# Side-chain changes in a minibinder against a MoaD/ThiS family protein

The site on this MoaD/ThiS family protein from Candidatus Hadarchaeia mixes aromatic and aliphatic side chains with charges of both signs. A binder has to cover the nonpolar surface without cutting those charges off from both water and a partner.

Target sequence: MVQMTVRVKVELMPGLRPVRKENPFELELSPETSLRAMLLQVGFKEEEIEHLRVFVNERLAPLNKTLKDGDSIWIGVVMGGGDHP

Starting design, a helical minibinder of 94 residues: SLLQELRKGAEELLQKMKDEGVEFDEVYLKGKLLFFIPTSVSLKKALEEDDDSEEQKEIIKILIEDAKILYKFLSKIFKKLGYLEDFKKVMGIN

This is the structural model for those sequences.
Amino acid sequence: MVQMTVRVKVELMPGLRPVRKENPFELELSPETSLRAMLLQVGFKEEEIEHLRVFVNERLAPLNKTLKDGDSIWIGVVMGGGDHP
Amino acid sequence: SLLQELRKGAEELLQKMKDEGVEFDEVYLKGKLLFFIPTSVSLKKALEEDDDSEEQKEIIKILIEDAKILYKFLSKIFKKLGYLEDFKKVMGIN
């Protein structure tokens, strides 16, 4: 039986909470995994997700987007604890 | 890609500033730069698409607001540090 998995590359904005030790990092996901499901799986909390901006292949992506093999994902936040006047 | 070229230019500018003895919060400034770049590239791509859906209009609105906030912040900081024109050149602005 051939098991199909989705492999994506993820990069976090410098200064974002480090949900993983490496940055960037790769993930193997089950087919039909949504962007929201991936964010929860890597360790982002529900309350954090509403403040994230997530780019898939250089396009701002909605949370219900299904991830595809080879997708490149960038995660940042507009409002962060690092803003100084 | 355009994104990778802009990232390289931004990182080179930050290194130039360090080499010239400028003191700044590197993680913080780099973070804002590396957010501004994909925001700008995504906006450019979204505006080039032939998509009149309400979802696309909302995406464009978000990108415009984010880009304005990030540009205002970055331009203020680079102006204060004496690198505003360098910043604009790296990002392809004017």
């Amino acid at each position: 039986m051939v098991q199909m998995t989705v492999r994506v590359k993820v990069e976090l904005m410098p200064g974002l909470r480090p949900v993983r030790k490496e940055n960037p990092f790769e993930l193997e996901l089950s087919p039909e995994t949504s962007l929201r499901a991936m964010l929860l799986q890597v360790g982002f909390k529900e309350e954090e997700i509403e403040h994230l901006r997530v780019f898939v292949n250089e396009r701002l992506a909605p949370l219900n987007k299904t991830l595809k093999d080879g997708d490149s994902i960038w995660i940042g936040v507009v409002m962060g604890g690092g803003d100084h006047p | 890609s355009l994104l990778q070229e802009l990232r390289k230019g931004a990182e080179e500018l930050l290194q130039k500033m360090k080499d010239e003895g400028v003191e700044f919060d590197e993680v913080y400034l780099k973070g804002k730069l590396l957010f501004f770049i994909p925001t700008s590239v995504s906006l450019k791509k979204a505006l080039e698409e032939d998509d009149d859906s309400e979802e696309q209009k909302e995406i464009i609105k978000i990108l415009i607001e984010d880009a304005k906030i990030l540009y205002k912040f970055l331009s203020k900081i680079f102006k204060k540090l004496g690198y505003l024109e360098d910043f604009k050149k790296v990002m392809g602005i004017n």

All structures and outcomes here come from computational prediction, not measurement. Each variant makes one change to the best design so far and is compared with it; a change carries forward only where stated.

1. Against the starting design, the K32→L variant loses on predicted affinity. K32, on the binder's second helix, forms a salt bridge with target D83. Leucine gives that up and rests against target M79, as binder L70 now does too. The added nonpolar contact apparently does not repay the lost charge pair.

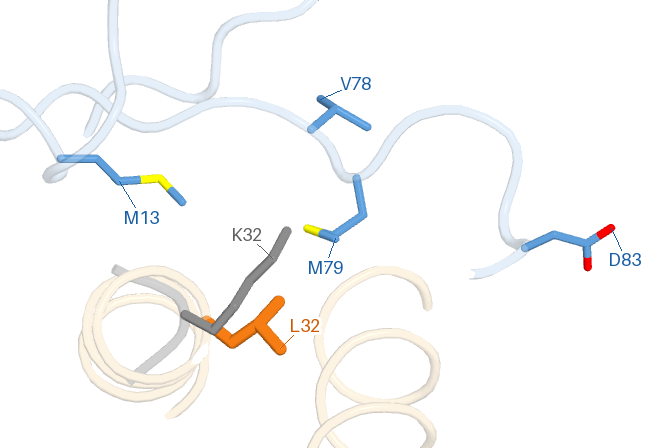
K32→L, with the old side chain in gray, the new one in orange and target M13, V78, M79 and D83 in blue. The close-ups each come from a single predicted structure, whose polar contacts are dashed; the discussion ignores those that don't recur across predictions.

2. With I62→V, the binder is expected to bind about as before. This third-helix position lies against target R53 and L60 with either side chain, so isoleucine's extra carbon seems dispensable. With nothing gained, I62 stays.

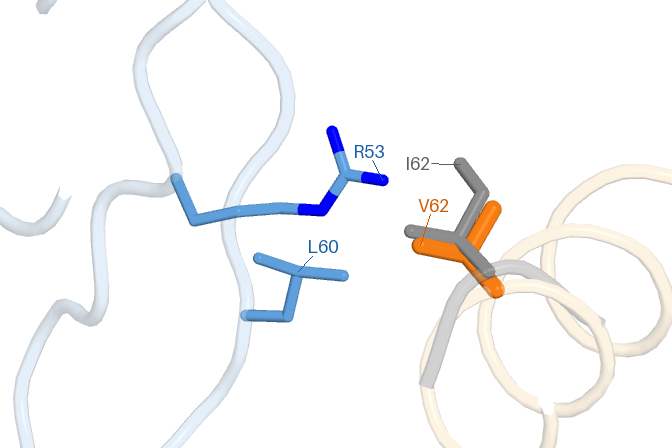
I62→V beside target R53 and L60.

3. For predicted binding, S42→K is very harmful. S42, on the second helix, sits against target F55 and hydrogen-bonds to the backbone of target L60. The lysine variant cannot be placed reliably, so its contacts are unknown. A long, charged side chain may not fit where serine comes so close to the target's backbone.

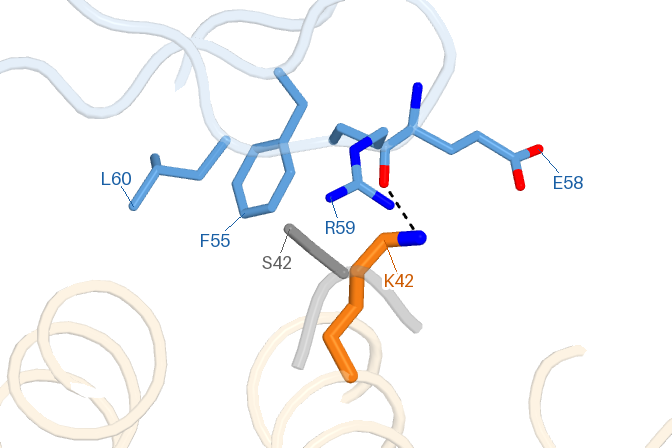
S42→K with target F55, E58, R59 and L60.

4. E49→D is predicted to make the binder hold the target better. Both acids form a salt bridge from a binder loop to target R59, so the contacts alone do not explain the gain. The shorter aspartate may give up less freedom of motion on pairing. D49 is carried forward.

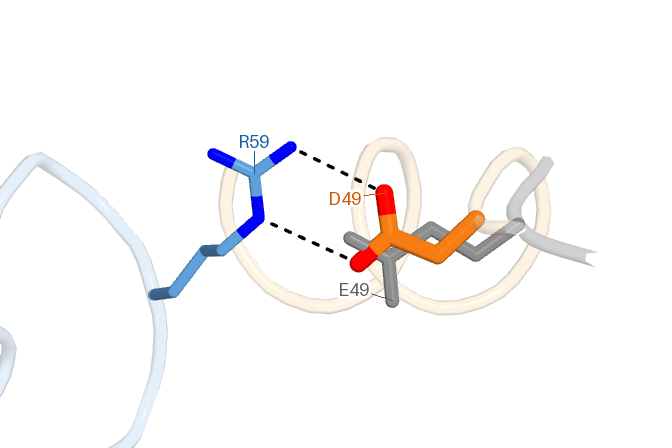
E49→D next to target R59.

5. Against the best design so far, the D66→Y variant loses heavily on computed affinity. D66, on the third helix, forms a salt bridge with target R53, and the tyrosine variant has no dependable bound arrangement. Removing the arginine's partner and introducing a bulky ring are both plausible causes.

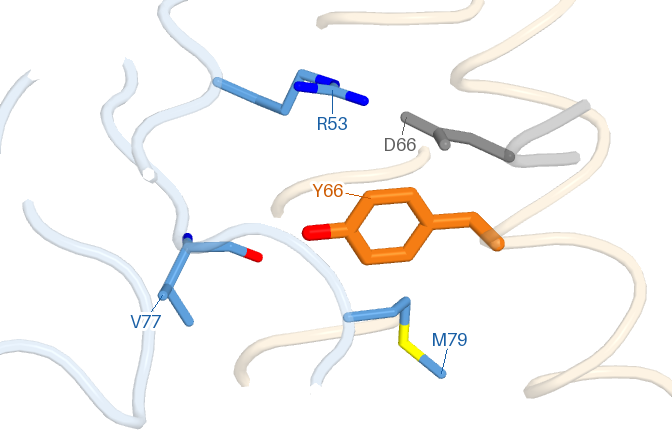
D66→Y laid onto the earlier design's pose, with target R53, V77 and M79.

6. With G31→F, the binder is expected to bind less avidly. G31, on the second helix, only grazes target P14. Phenylalanine does little more, brushing target M13 and P14, while binder R7 loses its salt bridge to target E11. The ring seems to disturb the fit without earning useful packing.

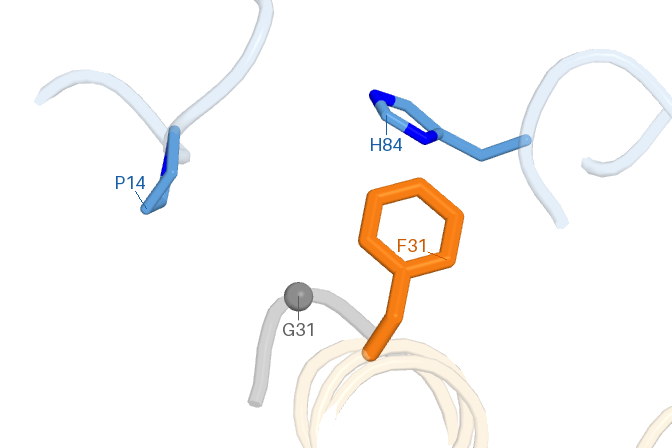
G31→F with target P14 and H84.

7. For modelled binding, S42→Y is severely detrimental. Tyrosine keeps serine's contact with target F55 and R59 but drops the hydrogen bond to the target's L60 backbone. Binder P38 leaves target F55 and W74, and binder V41 leaves target E58, suggesting that the ring props this stretch of helix away. New contacts elsewhere, including binder L63 with target F55, do not compensate.

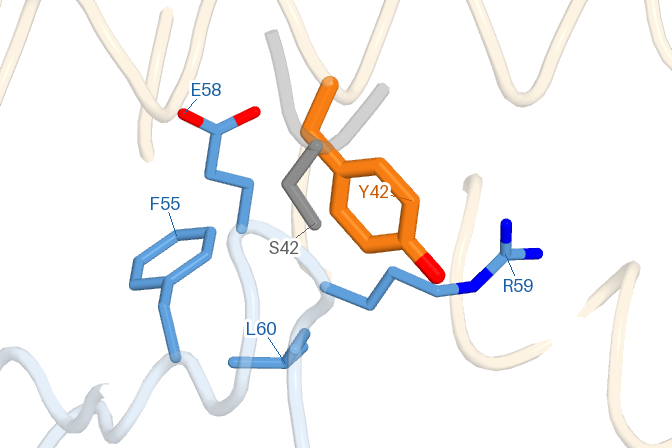
S42→Y among target F55, E58, R59 and L60.

8. L3→K gives the binder a better predicted grip. On the first helix, leucine lies against target E58 and W74; lysine instead forms a salt bridge with E58, plausibly a better match for an acidic neighbor. Binder V27 also reaches target P14, and binder K32 gains contact with target M13 and a hydrogen bond to the target's V78 backbone. K3 is carried forward with D49.

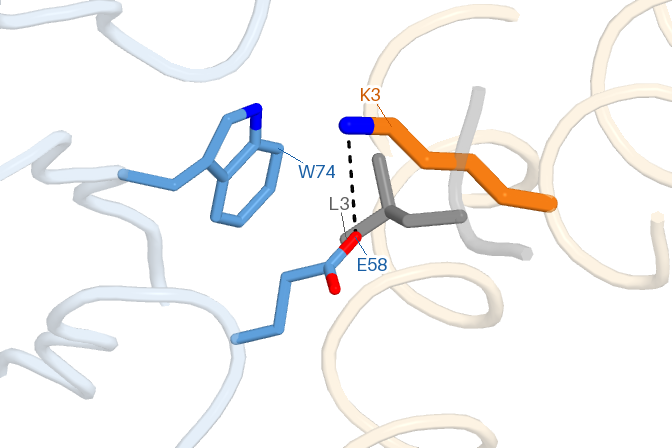
L3→K beside target E58 and W74.

9. The S40→N variant loses to the best design so far on predicted affinity. Neither residue at this second-helix position touches the target consistently, and the added packing of binder K3 against target E58 does not explain the loss. Asparagine's low preference for helices is one possible factor.

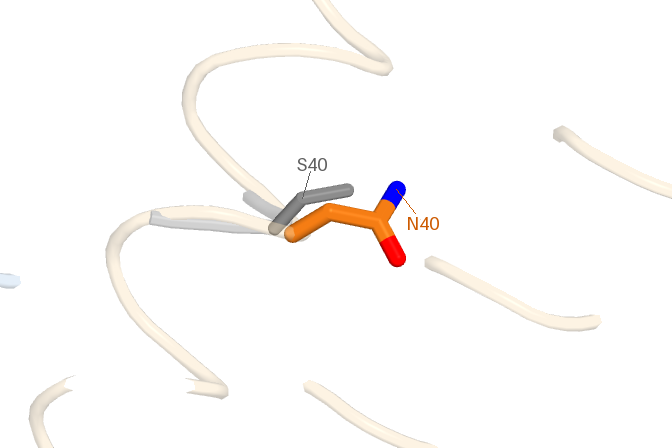
S40→N, with no target residue close enough to be drawn.

10. With L70→F, the binder is expected to bind far less avidly. L70, on the third helix, just skims target V78. Phenylalanine settles against that valine, but binder F35 loses contact with target F55. Extra bulk at the edge may therefore disrupt packing at the center.

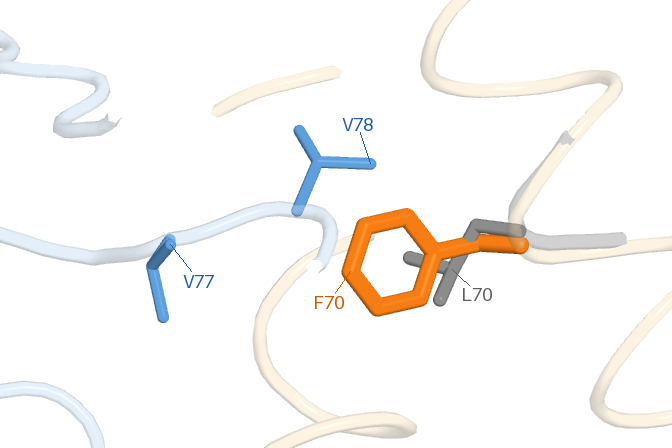
L70→F near target V77 and V78.

11. S42→Y, now tried in the design containing K3, is again very harmful to predicted binding. The ring touches target E58 and L60 as well as serine's neighbors F55 and R59, but the backbone hydrogen bond disappears. Binder P38 and V41 lose the same contacts as before, which supports the idea that tyrosine crowds the helix off the surface.

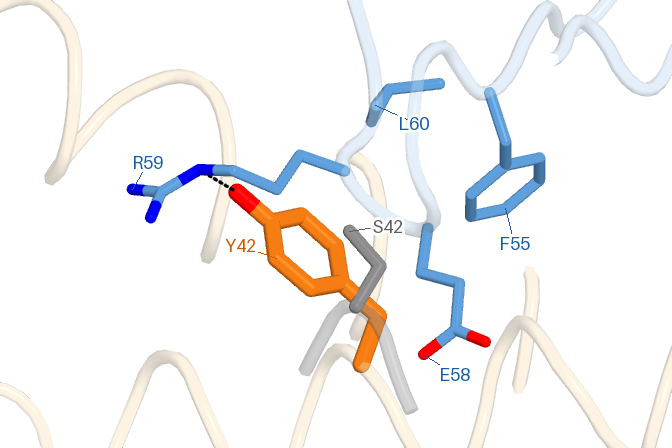
S42→Y with target F55, E58, R59 and L60.

12. K32→M makes the computed binding worse. By this stage, lysine touches target M13, hydrogen-bonds to the target's V78 backbone and pairs with target D83. Methionine retains only the M13 contact. Taken with the leucine result, this suggests that the charged tip supplies something a nonpolar chain cannot.

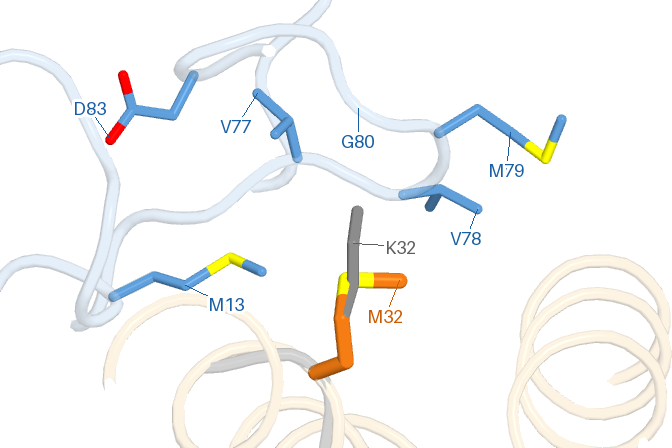
K32→M with target M13, V77, V78, M79, G80 and D83.

13. Against the best design so far, the P38→Y variant wins on predicted affinity. Both residues meet target F55 and W74 from the second helix, but tyrosine offers these aromatics a broader surface, and removing proline may also relax the helix. Binder K3, K30 and L34 gain packing with target E58, P14 and W74, respectively, while binder L63 leaves target F55 and binder D66 leaves target V78. Y38 is carried forward with K3 and D49.

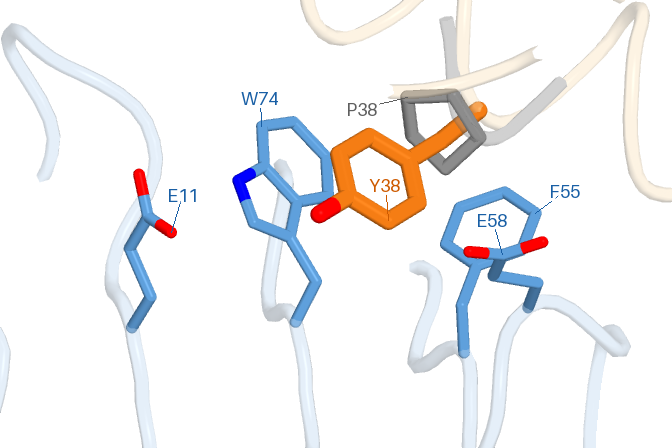
P38→Y among target E11, F55, E58 and W74.

14. With S42→H, the binder is modelled to bind less avidly. Histidine preserves the hydrogen bond to the target's L60 backbone and lies against target R59 and L60, but no longer meets F55. Target E58 gains packing with binder Y38 and loses it with binder V41 and K45. The hydrogen bond alone thus seems insufficient; serine's small size probably matters too.

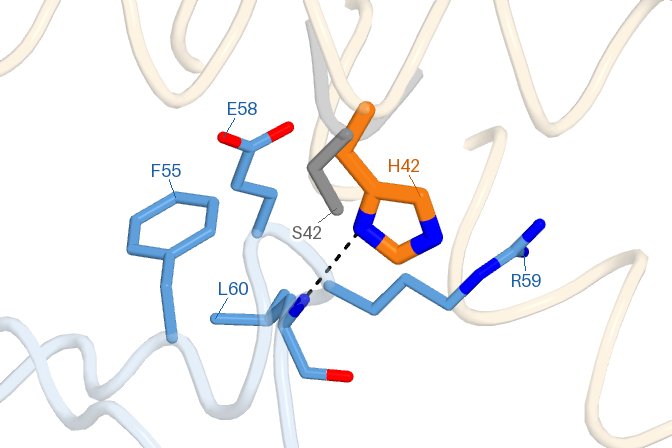
S42→H beside target F55, E58, R59 and L60.

15. For predicted binding, L34→K is harmful. L34, on the second helix, covers target P14 and W74. Lysine keeps W74, leaves P14 and forms a salt bridge with target E11, which loses its bridge to binder R7. Binder K30 and V41 also part from target P14 and E58, respectively. The change appears to swap one charge pair for another at the cost of packing.

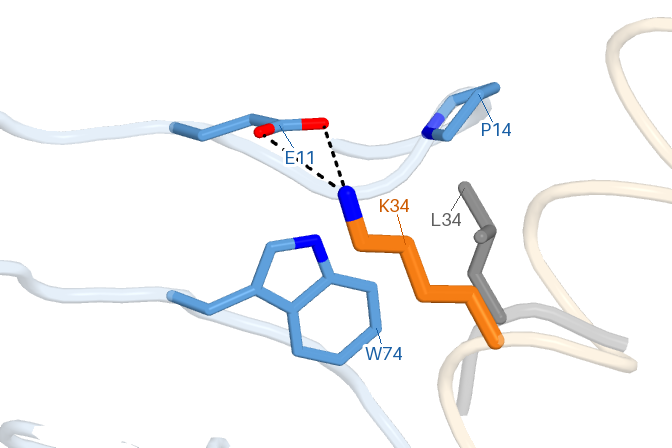
L34→K with target E11, P14 and W74.

16. L34→F leaves the expected binding essentially unchanged. Phenylalanine covers target P14 and W74 as leucine does, suggesting that either nonpolar residue serves. Binder I69 and L70 come into contact with target M79 without evident benefit, and L34 stays.

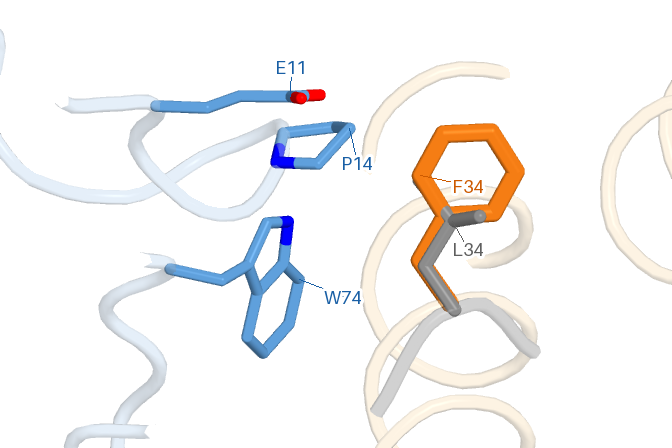
L34→F near target E11, P14 and W74.

17. The L63→T variant roughly ties with the best design so far on computed affinity. L63, on the third helix, rests against target L60, which threonine scarcely reaches. That contact may contribute little, or shifts elsewhere may offset its loss: binder I69 meets target M79, and the charge of binder K45 is no longer close to target R59. L63 stays.

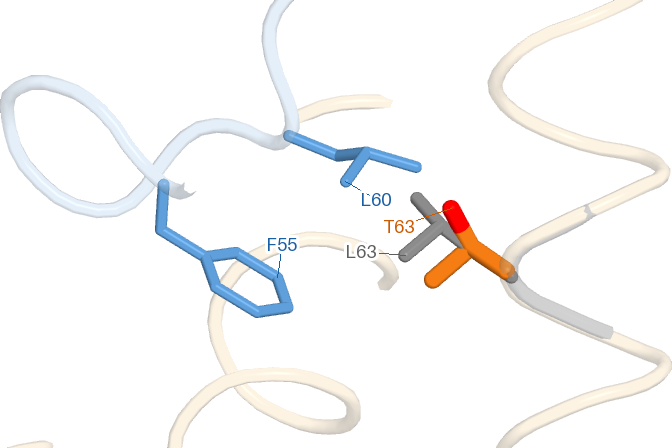
L63→T beside target F55 and L60.

18. With L63→F, the binder is predicted to bind far less avidly. Where leucine meets only target L60, phenylalanine also reaches target R53 and F55, and binder I62 loses its contact with R53. Since the smaller threonine is tolerated, crowding is a likely cause.

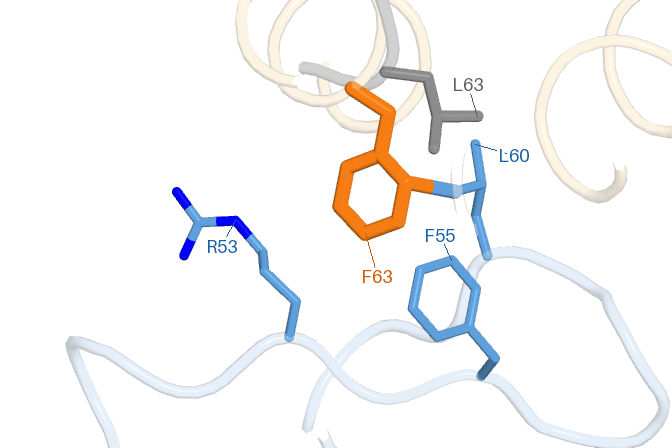
L63→F among target R53, F55 and L60.

19. For modelled binding, K45→W is of little consequence. K45, on the second helix, lies against target E58 and R59, forming a salt bridge with the first while sitting near the like charge of the second. Tryptophan touches both and hydrogen-bonds to E58. The lost attraction and relieved repulsion may roughly cancel, and K45 stays.

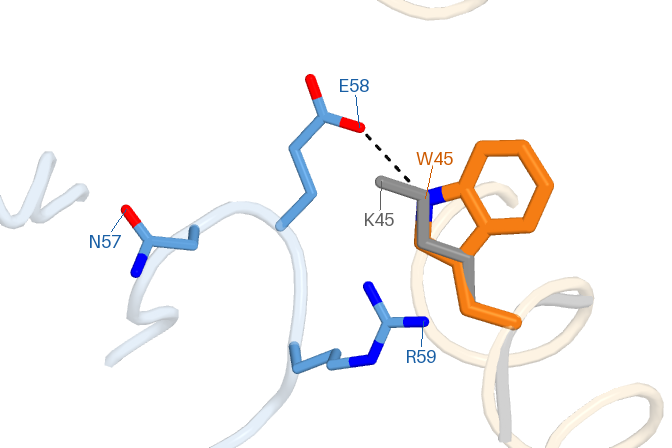
K45→W with target N57, E58 and R59.

The best design overall is variant 13, L3→K/P38→Y/E49→D. Its interface is modelled with confidence, and its predicted binding is far better than that of the starting design.

Final sequence: SLKQELRKGAEELLQKMKDEGVEFDEVYLKGKLLFFIYTSVSLKKALEDDDDSEEQKEIIKILIEDAKILYKFLSKIFKKLGYLEDFKKVMGIN

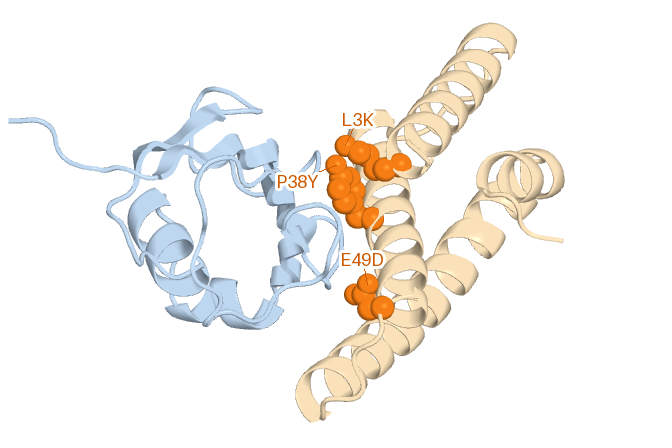
The whole final complex, with the target in pale blue, the binder in pale orange and side chains that differ from the start as orange spheres.

The predictions favor a nonpolar center on the binder's second helix. F35 and Y38 cover target F55 and W74, with F35 extending to target M13, R53, V77 and V78. Tyrosine does better than proline at 38, while the case for F35 rests on its contacts, since it is never changed. Beside them, binder position 34 suits leucine or phenylalanine against target P14 and W74. On the third helix, I59, I62 and L63 gather around target L60, and smaller residues are tolerated at 62 or 63.

Around this center, the predictions favor complementary charges: binder K3 with target E58, R7 with target E11, D49 with target R59 and D66 with target R53. Lysine is preferred to leucine or methionine at binder position 32, although it is not among the final model's listed contacts. Position 45, facing both an acid and a base, accepts lysine or tryptophan.

What the predictions most disfavor is misplaced bulk. Binder position 42 does best as a small serine bonded to the target's L60 backbone, and the aromatic residues tried at binder positions 31, 63, 66 and 70 all lower predicted binding. A new contact is best avoided when it displaces established packing or a salt bridge.